The target is a DUF3847 domain-containing protein.

Target sequence: MEALNRKPDLSPRRSMMLDEQTRIEEIGMTVREQRRIACDKHLSDEDKGLCVIAAKILVNGQRIVFDDLMDCFTTEELEKITAFLFPDKAEDGEKKA

Starting nanobody, numbered sequentially along the chain: QVQLVESGGGLVQPGGSLRLSCAASRSISRFFLVGWYRQAPGKERESVASHDKGRLLLYADSVKGRFTISRDNAKNTVYLQMNSLKPEDTAVYYCTTFDLRILETSWGQGTQVTVSS

Computed backbone of the complex, before any changes:
Amino acid sequence: MEALNRKPDLSPRRSMMLDEQTRIEEIGMTVREQRRIACDKHLSDEDKGLCVIAAKILVNGQRIVFDDLMDCFTTEELEKITAFLFPDKAEDGEKKA
Amino acid sequence: QVQLVESGGGLVQPGGSLRLSCAASRSISRFFLVGWYRQAPGKERESVASHDKGRLLLYADSVKGRFTISRDNAKNTVYLQMNSLKPEDTAVYYCTTFDLRILETSWGQGTQVTVSS
């Protein structure tokens, strides 16, 4: 049986400027990559989530790895990138308070 | 700093069910990840279940199909539904949250679950 000849669309969906010199783009992520991260027994659940963030962005047009995310951004910048990738629609129902 | 208080633990027979609750002192929808860990006597803490803002939902292999994590943002509460309980599920269960602002996990005090005949 021949392999399925279909390619996923991983191209940039949208972008933000983190600062005047840094553009962040959201890209697609394959099921294989997400499963690889989810199944990595050497990563904490928290680090798996951070690996997904790193895998879903381009920084100035370049793919990055986990260590780039950890070493090249402040915690405030990471929070902005995360909010960009995963807008909190649950906050529409969040109360106070 | 969030304060987390677990409840719903107790003594149950094998095959039974328990529902753990974790009340948070502030909105849980702001945390990148919510989760449950457990620790049996003489063993290391292990992740049981977690759910993050990227929709990554993780369960320990030993609990898949039996445990379900959920949350109610209106009540600031995280739940762990535990079905088909086994003696090896005996542990102190801890609610956790992970905050990107400080890159640290917050822990509750824990609630004891004992599965015994």

All structures and binding effects described here were predicted by computation, and none was measured.

The first variant combined L58→N in CDR2 with T105→S in CDR3, and predicted affinity decreased. The nanobody's L58 had rested against the target's A38, D45 and K48, whereas asparagine reached only D45. Serine preserved the hydrogen bond from position 105 to target E46, so the lost nonpolar contact at 58 was the likelier cause. The starting sequence remained the working design.

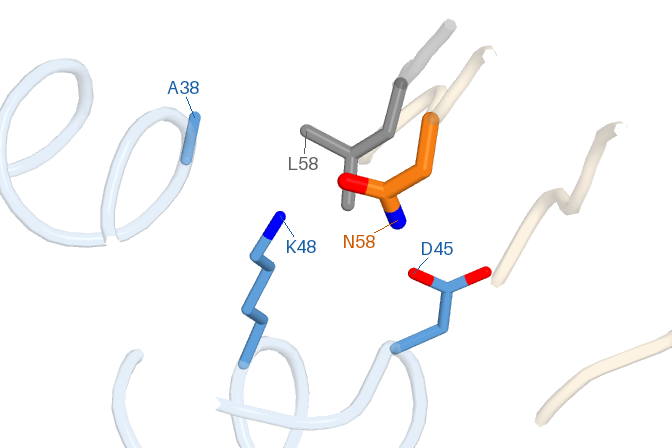
L58→N near target A38, D45 and K48, with the old side chain in gray, the new one in orange and target residues in blue. These views use one predicted model apiece and draw its polar contacts as dashes; the text counts only contacts that most of the models share.

A variant with R30→S in CDR1 and I102→T in CDR3 ranked higher. Neither position touched the target consistently before or after, although nearby binder L100 gained contact with target E79. The contacts did not clearly explain the gain. Both replacements entered the working design.

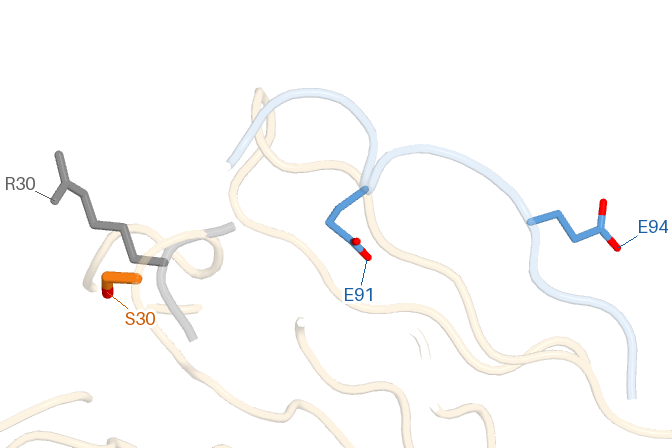
R30→S, shown with target E91 and E94.

Together, the CDR2 replacements R55→G and Y59→F were expected to enhance affinity. R55 had formed a salt bridge with target E91 but also lay near the positive charge of target K95, and glycine removed both interactions. Phenylalanine gave up the tyrosine's hydrogen bond to the K95 backbone while staying against target K96 and A97. Relief of charge repulsion may have helped, and the lost polar bonds may have been worth little in competition with water. Both replacements were carried forward.

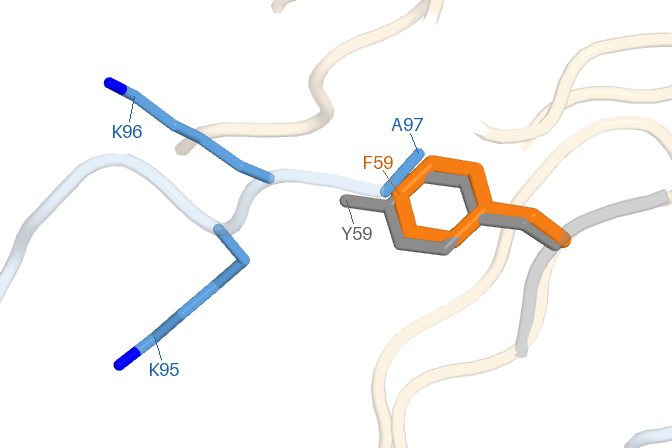
Y59→F beside target K95, K96 and A97.

With F32→Y in CDR1 and L57→W's smaller aromatic counterpart, L57→Y, in CDR2, the modelled interaction became much weaker. Y32 kept the phenylalanine's contacts with target G49, I53 and T82 and added a hydrogen bond to the G49 backbone. Y57 extended from target K95 to E94, while binder L33 lost contact with target E46. A hydroxyl may have been costly on the largely nonpolar patch around position 32, or the ring at 57 may have fitted poorly. Neither was kept.

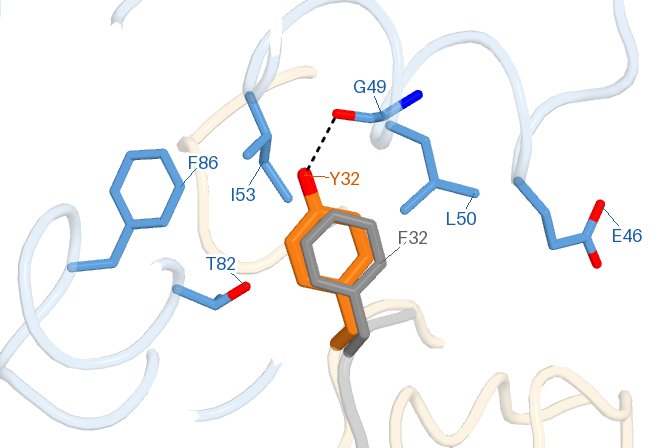
F32→Y among target E46, G49, L50, I53, T82 and F86.

Pairing S50→N in CDR2 with T105→K was predicted to be highly damaging. N50 still hydrogen-bonded to target D45, and K105 exchanged the threonine's hydrogen bond to target E46 for a salt bridge. However, binder F98 lost contact with target L50, and the backbone hydrogen bond between binder R101 and target T75 disappeared. The longer side chains may have displaced CDR3 despite their suitable chemistry. The working design was unchanged.

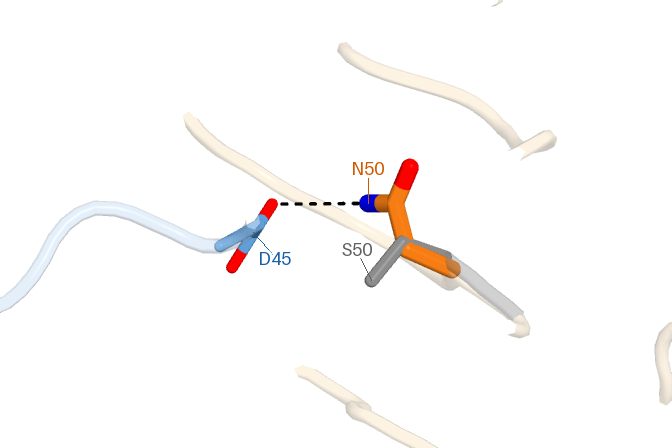
S50→N next to target D45.

The variant carrying L33→V in CDR1 and L57→W ranked far lower and was discarded. L33 had spanned the target's D45 and E46, but the shorter valine reached only E46. Tryptophan, like tyrosine before it, touched target E94 as well as K95. Lost reach at 33 and excess bulk at 57 were both plausible explanations.

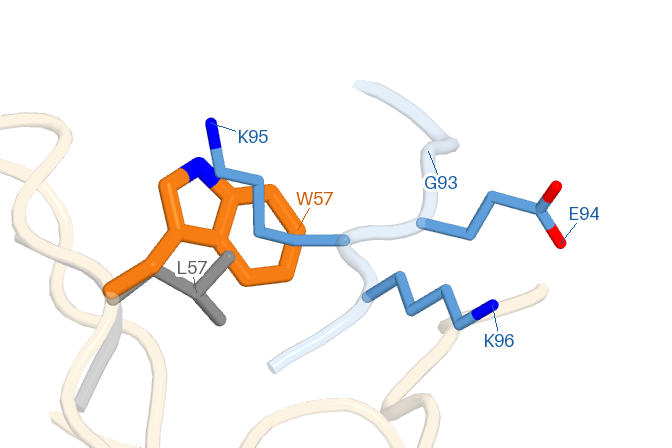
L57→W alongside target G93, E94, K95 and K96.

Predicted affinity fell sharply with F32→H and the CDR2 replacement G54→L, and both were dropped. The variant could not be placed reliably on the target, so its contacts were unknown. In the working design, F32 covered target G49, I53 and T82, and G54 only grazed target F86. The more polar histidine may have suited the first site poorly, or leucine may have crowded the second.

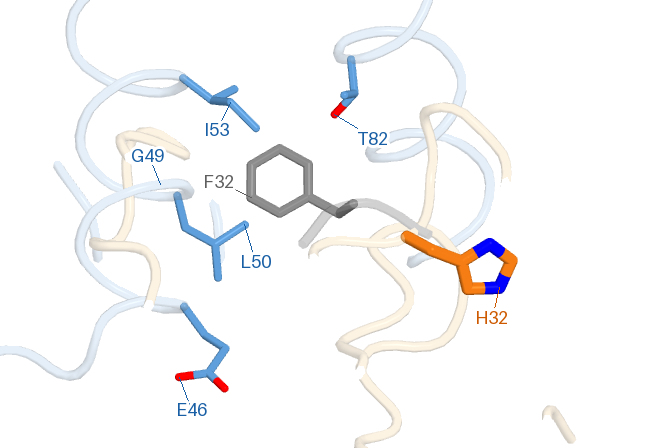
F32→H laid onto the working design's pose, with target E46, G49, L50, I53 and T82.

Introducing L58→F with the reversion F59→Y was expected to reduce affinity greatly. F58 retained target D45 but lost A38 and K48, and Y59 no longer had the phenylalanine's steady contact with target K96 and A97. A rigid ring at 58 may have fitted the helical surface less well than leucine and disturbed its neighbor. The working design kept L58 and F59.

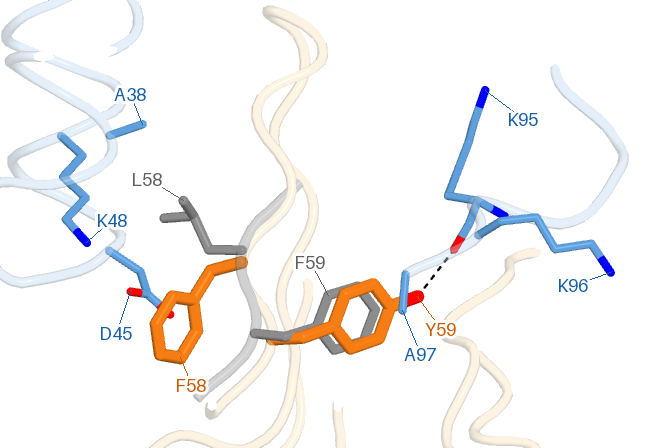
L58→F and F59→Y with target A38, D45, K48, K95, K96 and A97.

On its own, D52→E in CDR2 made the modelled interaction far weaker and was rejected. Aspartate had just brushed target G49, and glutamate made only glancing contact with D45, K48 and G49. Meanwhile, binder L56 lost target K48, and framework S70 lost target E94. Since the charge was the same, the added length probably unsettled the loop or carried that charge too near D45.

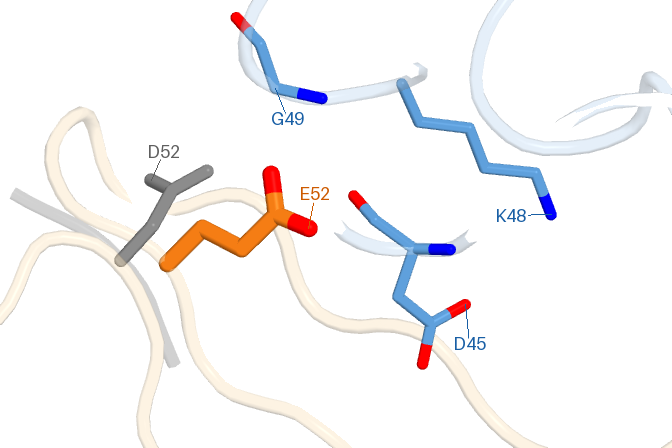
D52→E near target D45, K48 and G49.

A variant with L57→Q and the CDR3 replacement R101→H ranked lower. Glutamine lost the leucine's contact with target K95. H101 kept the backbone hydrogen bond to target T75 and added one to E79, but gave up the arginine's salt bridge to E79. The nanobody also shifted on the target, again separating L56 from K48 and S70 from E94, which made the cause hard to assign. Neither replacement was adopted.

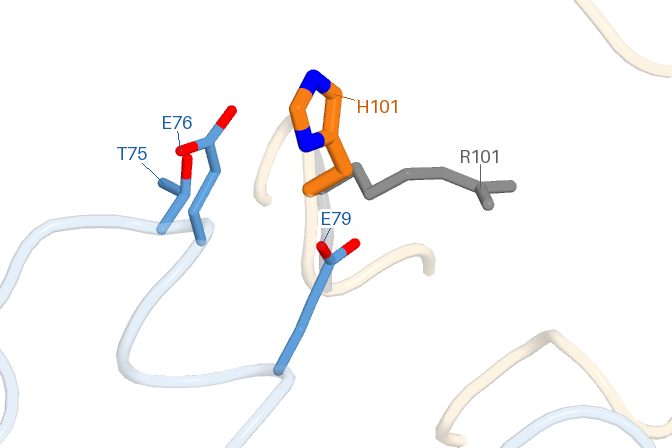
R101→H with target T75, E76 and E79.

The single CDR2 replacement L56→K was predicted to be severely damaging. Lysine lay against target K48, as leucine had, and binder R101 lost its backbone hydrogen bond to target T75. Leucine could cover the hydrocarbon stem of K48 without adding charge, whereas lysine probably introduced repulsion. L56 stayed.

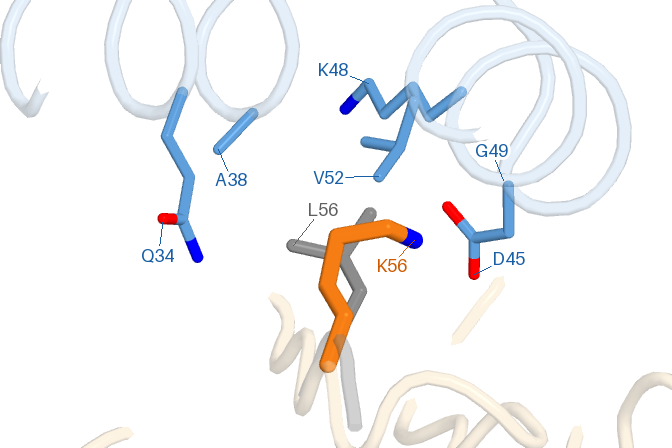
L56→K among target Q34, A38, D45, K48, G49 and V52.

With G54→S alone, predicted affinity increased. Where glycine had only skimmed target F86, serine settled against both V52 and F86. Binder L56 also gained target Q34 and V52, and framework T68 gained K95, although the R101 hydrogen bond to T75 was lost. A small side chain apparently filled a gap and may have steadied CDR2. S54 joined the working design.

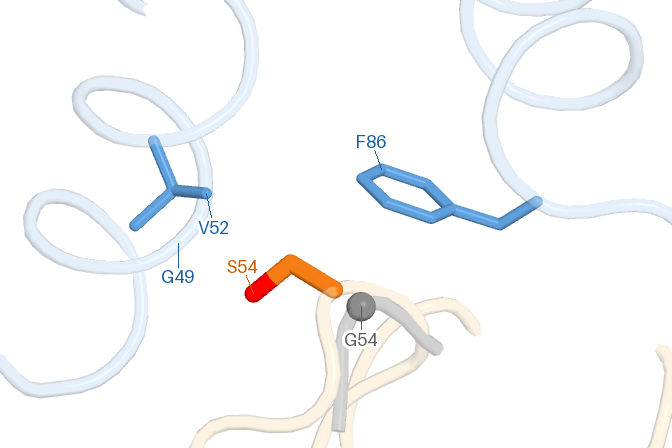
G54→S with target G49, V52 and F86.

Combining L56→T with F98→K in CDR3 gave a variant that ranked far lower and was set aside. No dependable binding arrangement emerged. L56 had lain against target Q34, K48 and V52, and F98 against target E46 and L50. Both replacements put polar groups in place of hydrophobic contacts, so either could have been responsible.

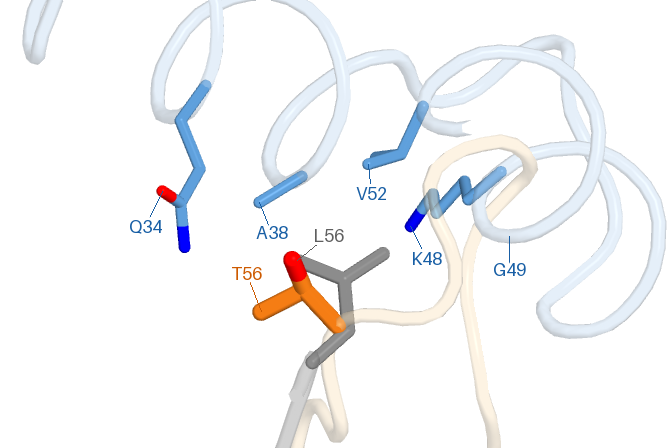
L56→T laid onto the working design's pose, with target Q34, A38, K48, G49 and V52.

The pair L56→F and R101→L was expected to reduce affinity substantially. Phenylalanine kept the leucine's partners and added target I37, A38 and G49, but binder L58 lost A38. L101 stayed against target E79, reached E76 and restored the backbone hydrogen bond to T75. The ring may have crowded out L58, or leucine may have been poorly suited to the glutamates. Despite the broader contact, neither was retained.

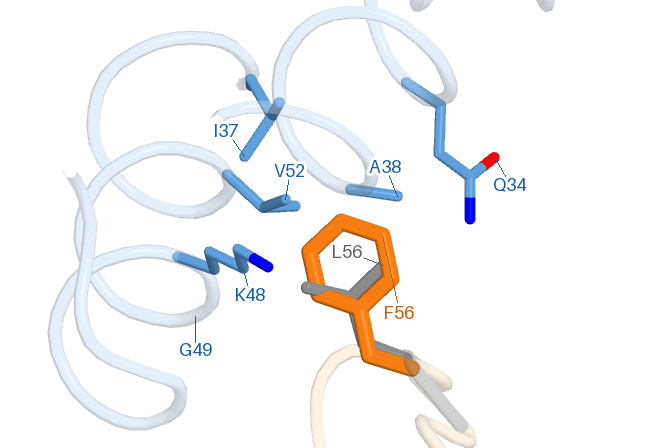
L56→F among target Q34, I37, A38, K48, G49 and V52.

By itself, R101→A was predicted to be tolerated, ranking about level with the working design, which remained unchanged. Arginine had leaned on target E79, while alanine scarcely reached T75 and E79, and some CDR2 and framework contacts with target residues 94–97 rearranged. The arginine side chain therefore seemed dispensable, which cast more suspicion on F56 in the preceding variant.

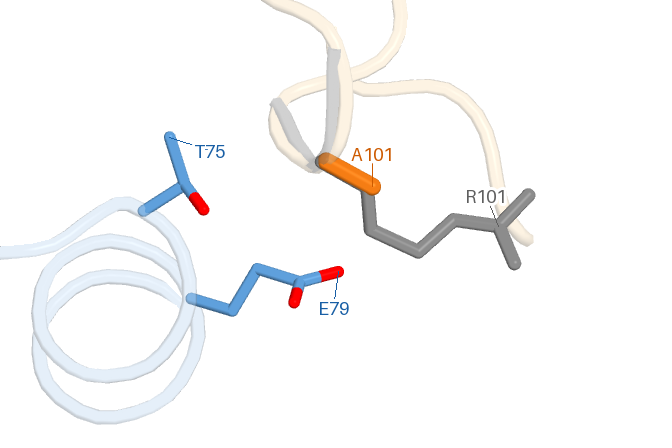
R101→A near target T75 and E79.

When L56→V accompanied F59→Y, predicted affinity decreased steeply. Valine retained target V52 but fell short of Q34 and K48. Y59 stayed against target K96 and A97 and regained its hydrogen bond to the K95 backbone, yet framework F67, T68 and R71 lost their respective links to target A97, K95 and E91. Either the shorter side chain or the restored hydroxyl could have loosened the interface, and neither was kept.

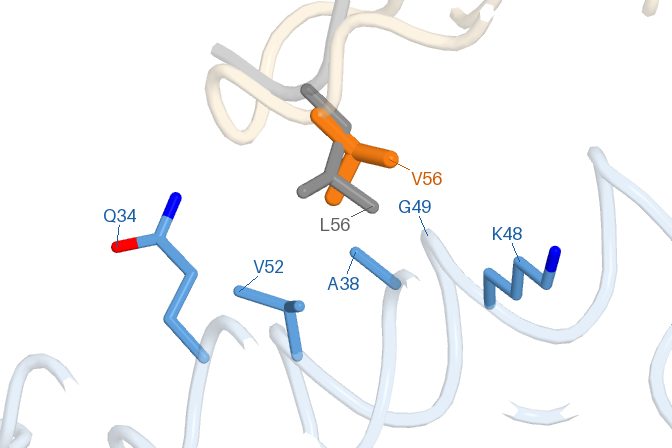
L56→V with target Q34, A38, K48, G49 and V52.

The best design carried R30→S, G54→S, R55→G, Y59→F and I102→T. It ranked far higher than the starting nanobody, and its interface was predicted with confidence.

Final sequence: QVQLVESGGGLVQPGGSLRLSCAASRSISSFFLVGWYRQAPGKERESVASHDKSGLLLFADSVKGRFTISRDNAKNTVYLQMNSLKPEDTAVYYCTTFDLRTLETSWGQGTQVTVSS

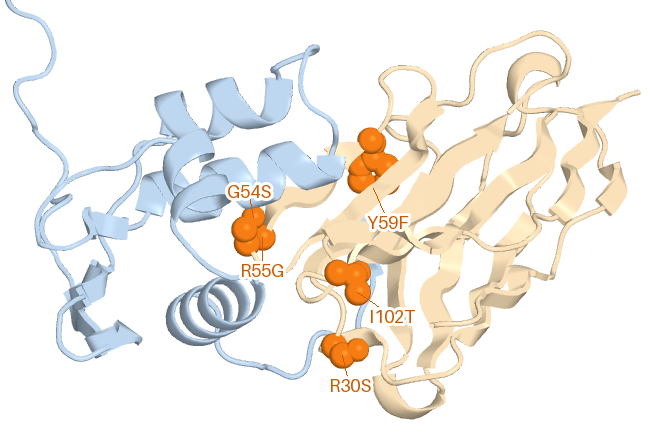
The final complex, with the target in pale blue, the nanobody in pale orange and side chains that differ from the start as orange spheres.

Overall, the predictions favored closely fitting hydrophobic side chains against the target's helices: leucine at binder positions 33, 56 and 58, and phenylalanine at 32 and 98, although among these only 56 was tested alone. L100 and L103, never varied, covered the helix bearing target T75, L78, E79 and T82. Short hydroxyl side chains served the acidic patch, with S47 and S50 bonding to target D45 and T105 to E46. Position 52 preferred aspartate to glutamate, and 54 preferred serine to glycine. Along target residues 94–97, the best design used L57, F59 and backbone hydrogen bonds from framework F67 and I69, while nearby position 55 did without its arginine.

The predictions argued against a positive charge at 56, extra length at 52 and, less certainly, polar groups at 32 and 98 or aromatic rings at 56–58. Position 101 could do without a long side chain. Added hydrogen bonds, salt bridges or bulk brought no predicted benefit in variants that also disturbed the existing fit.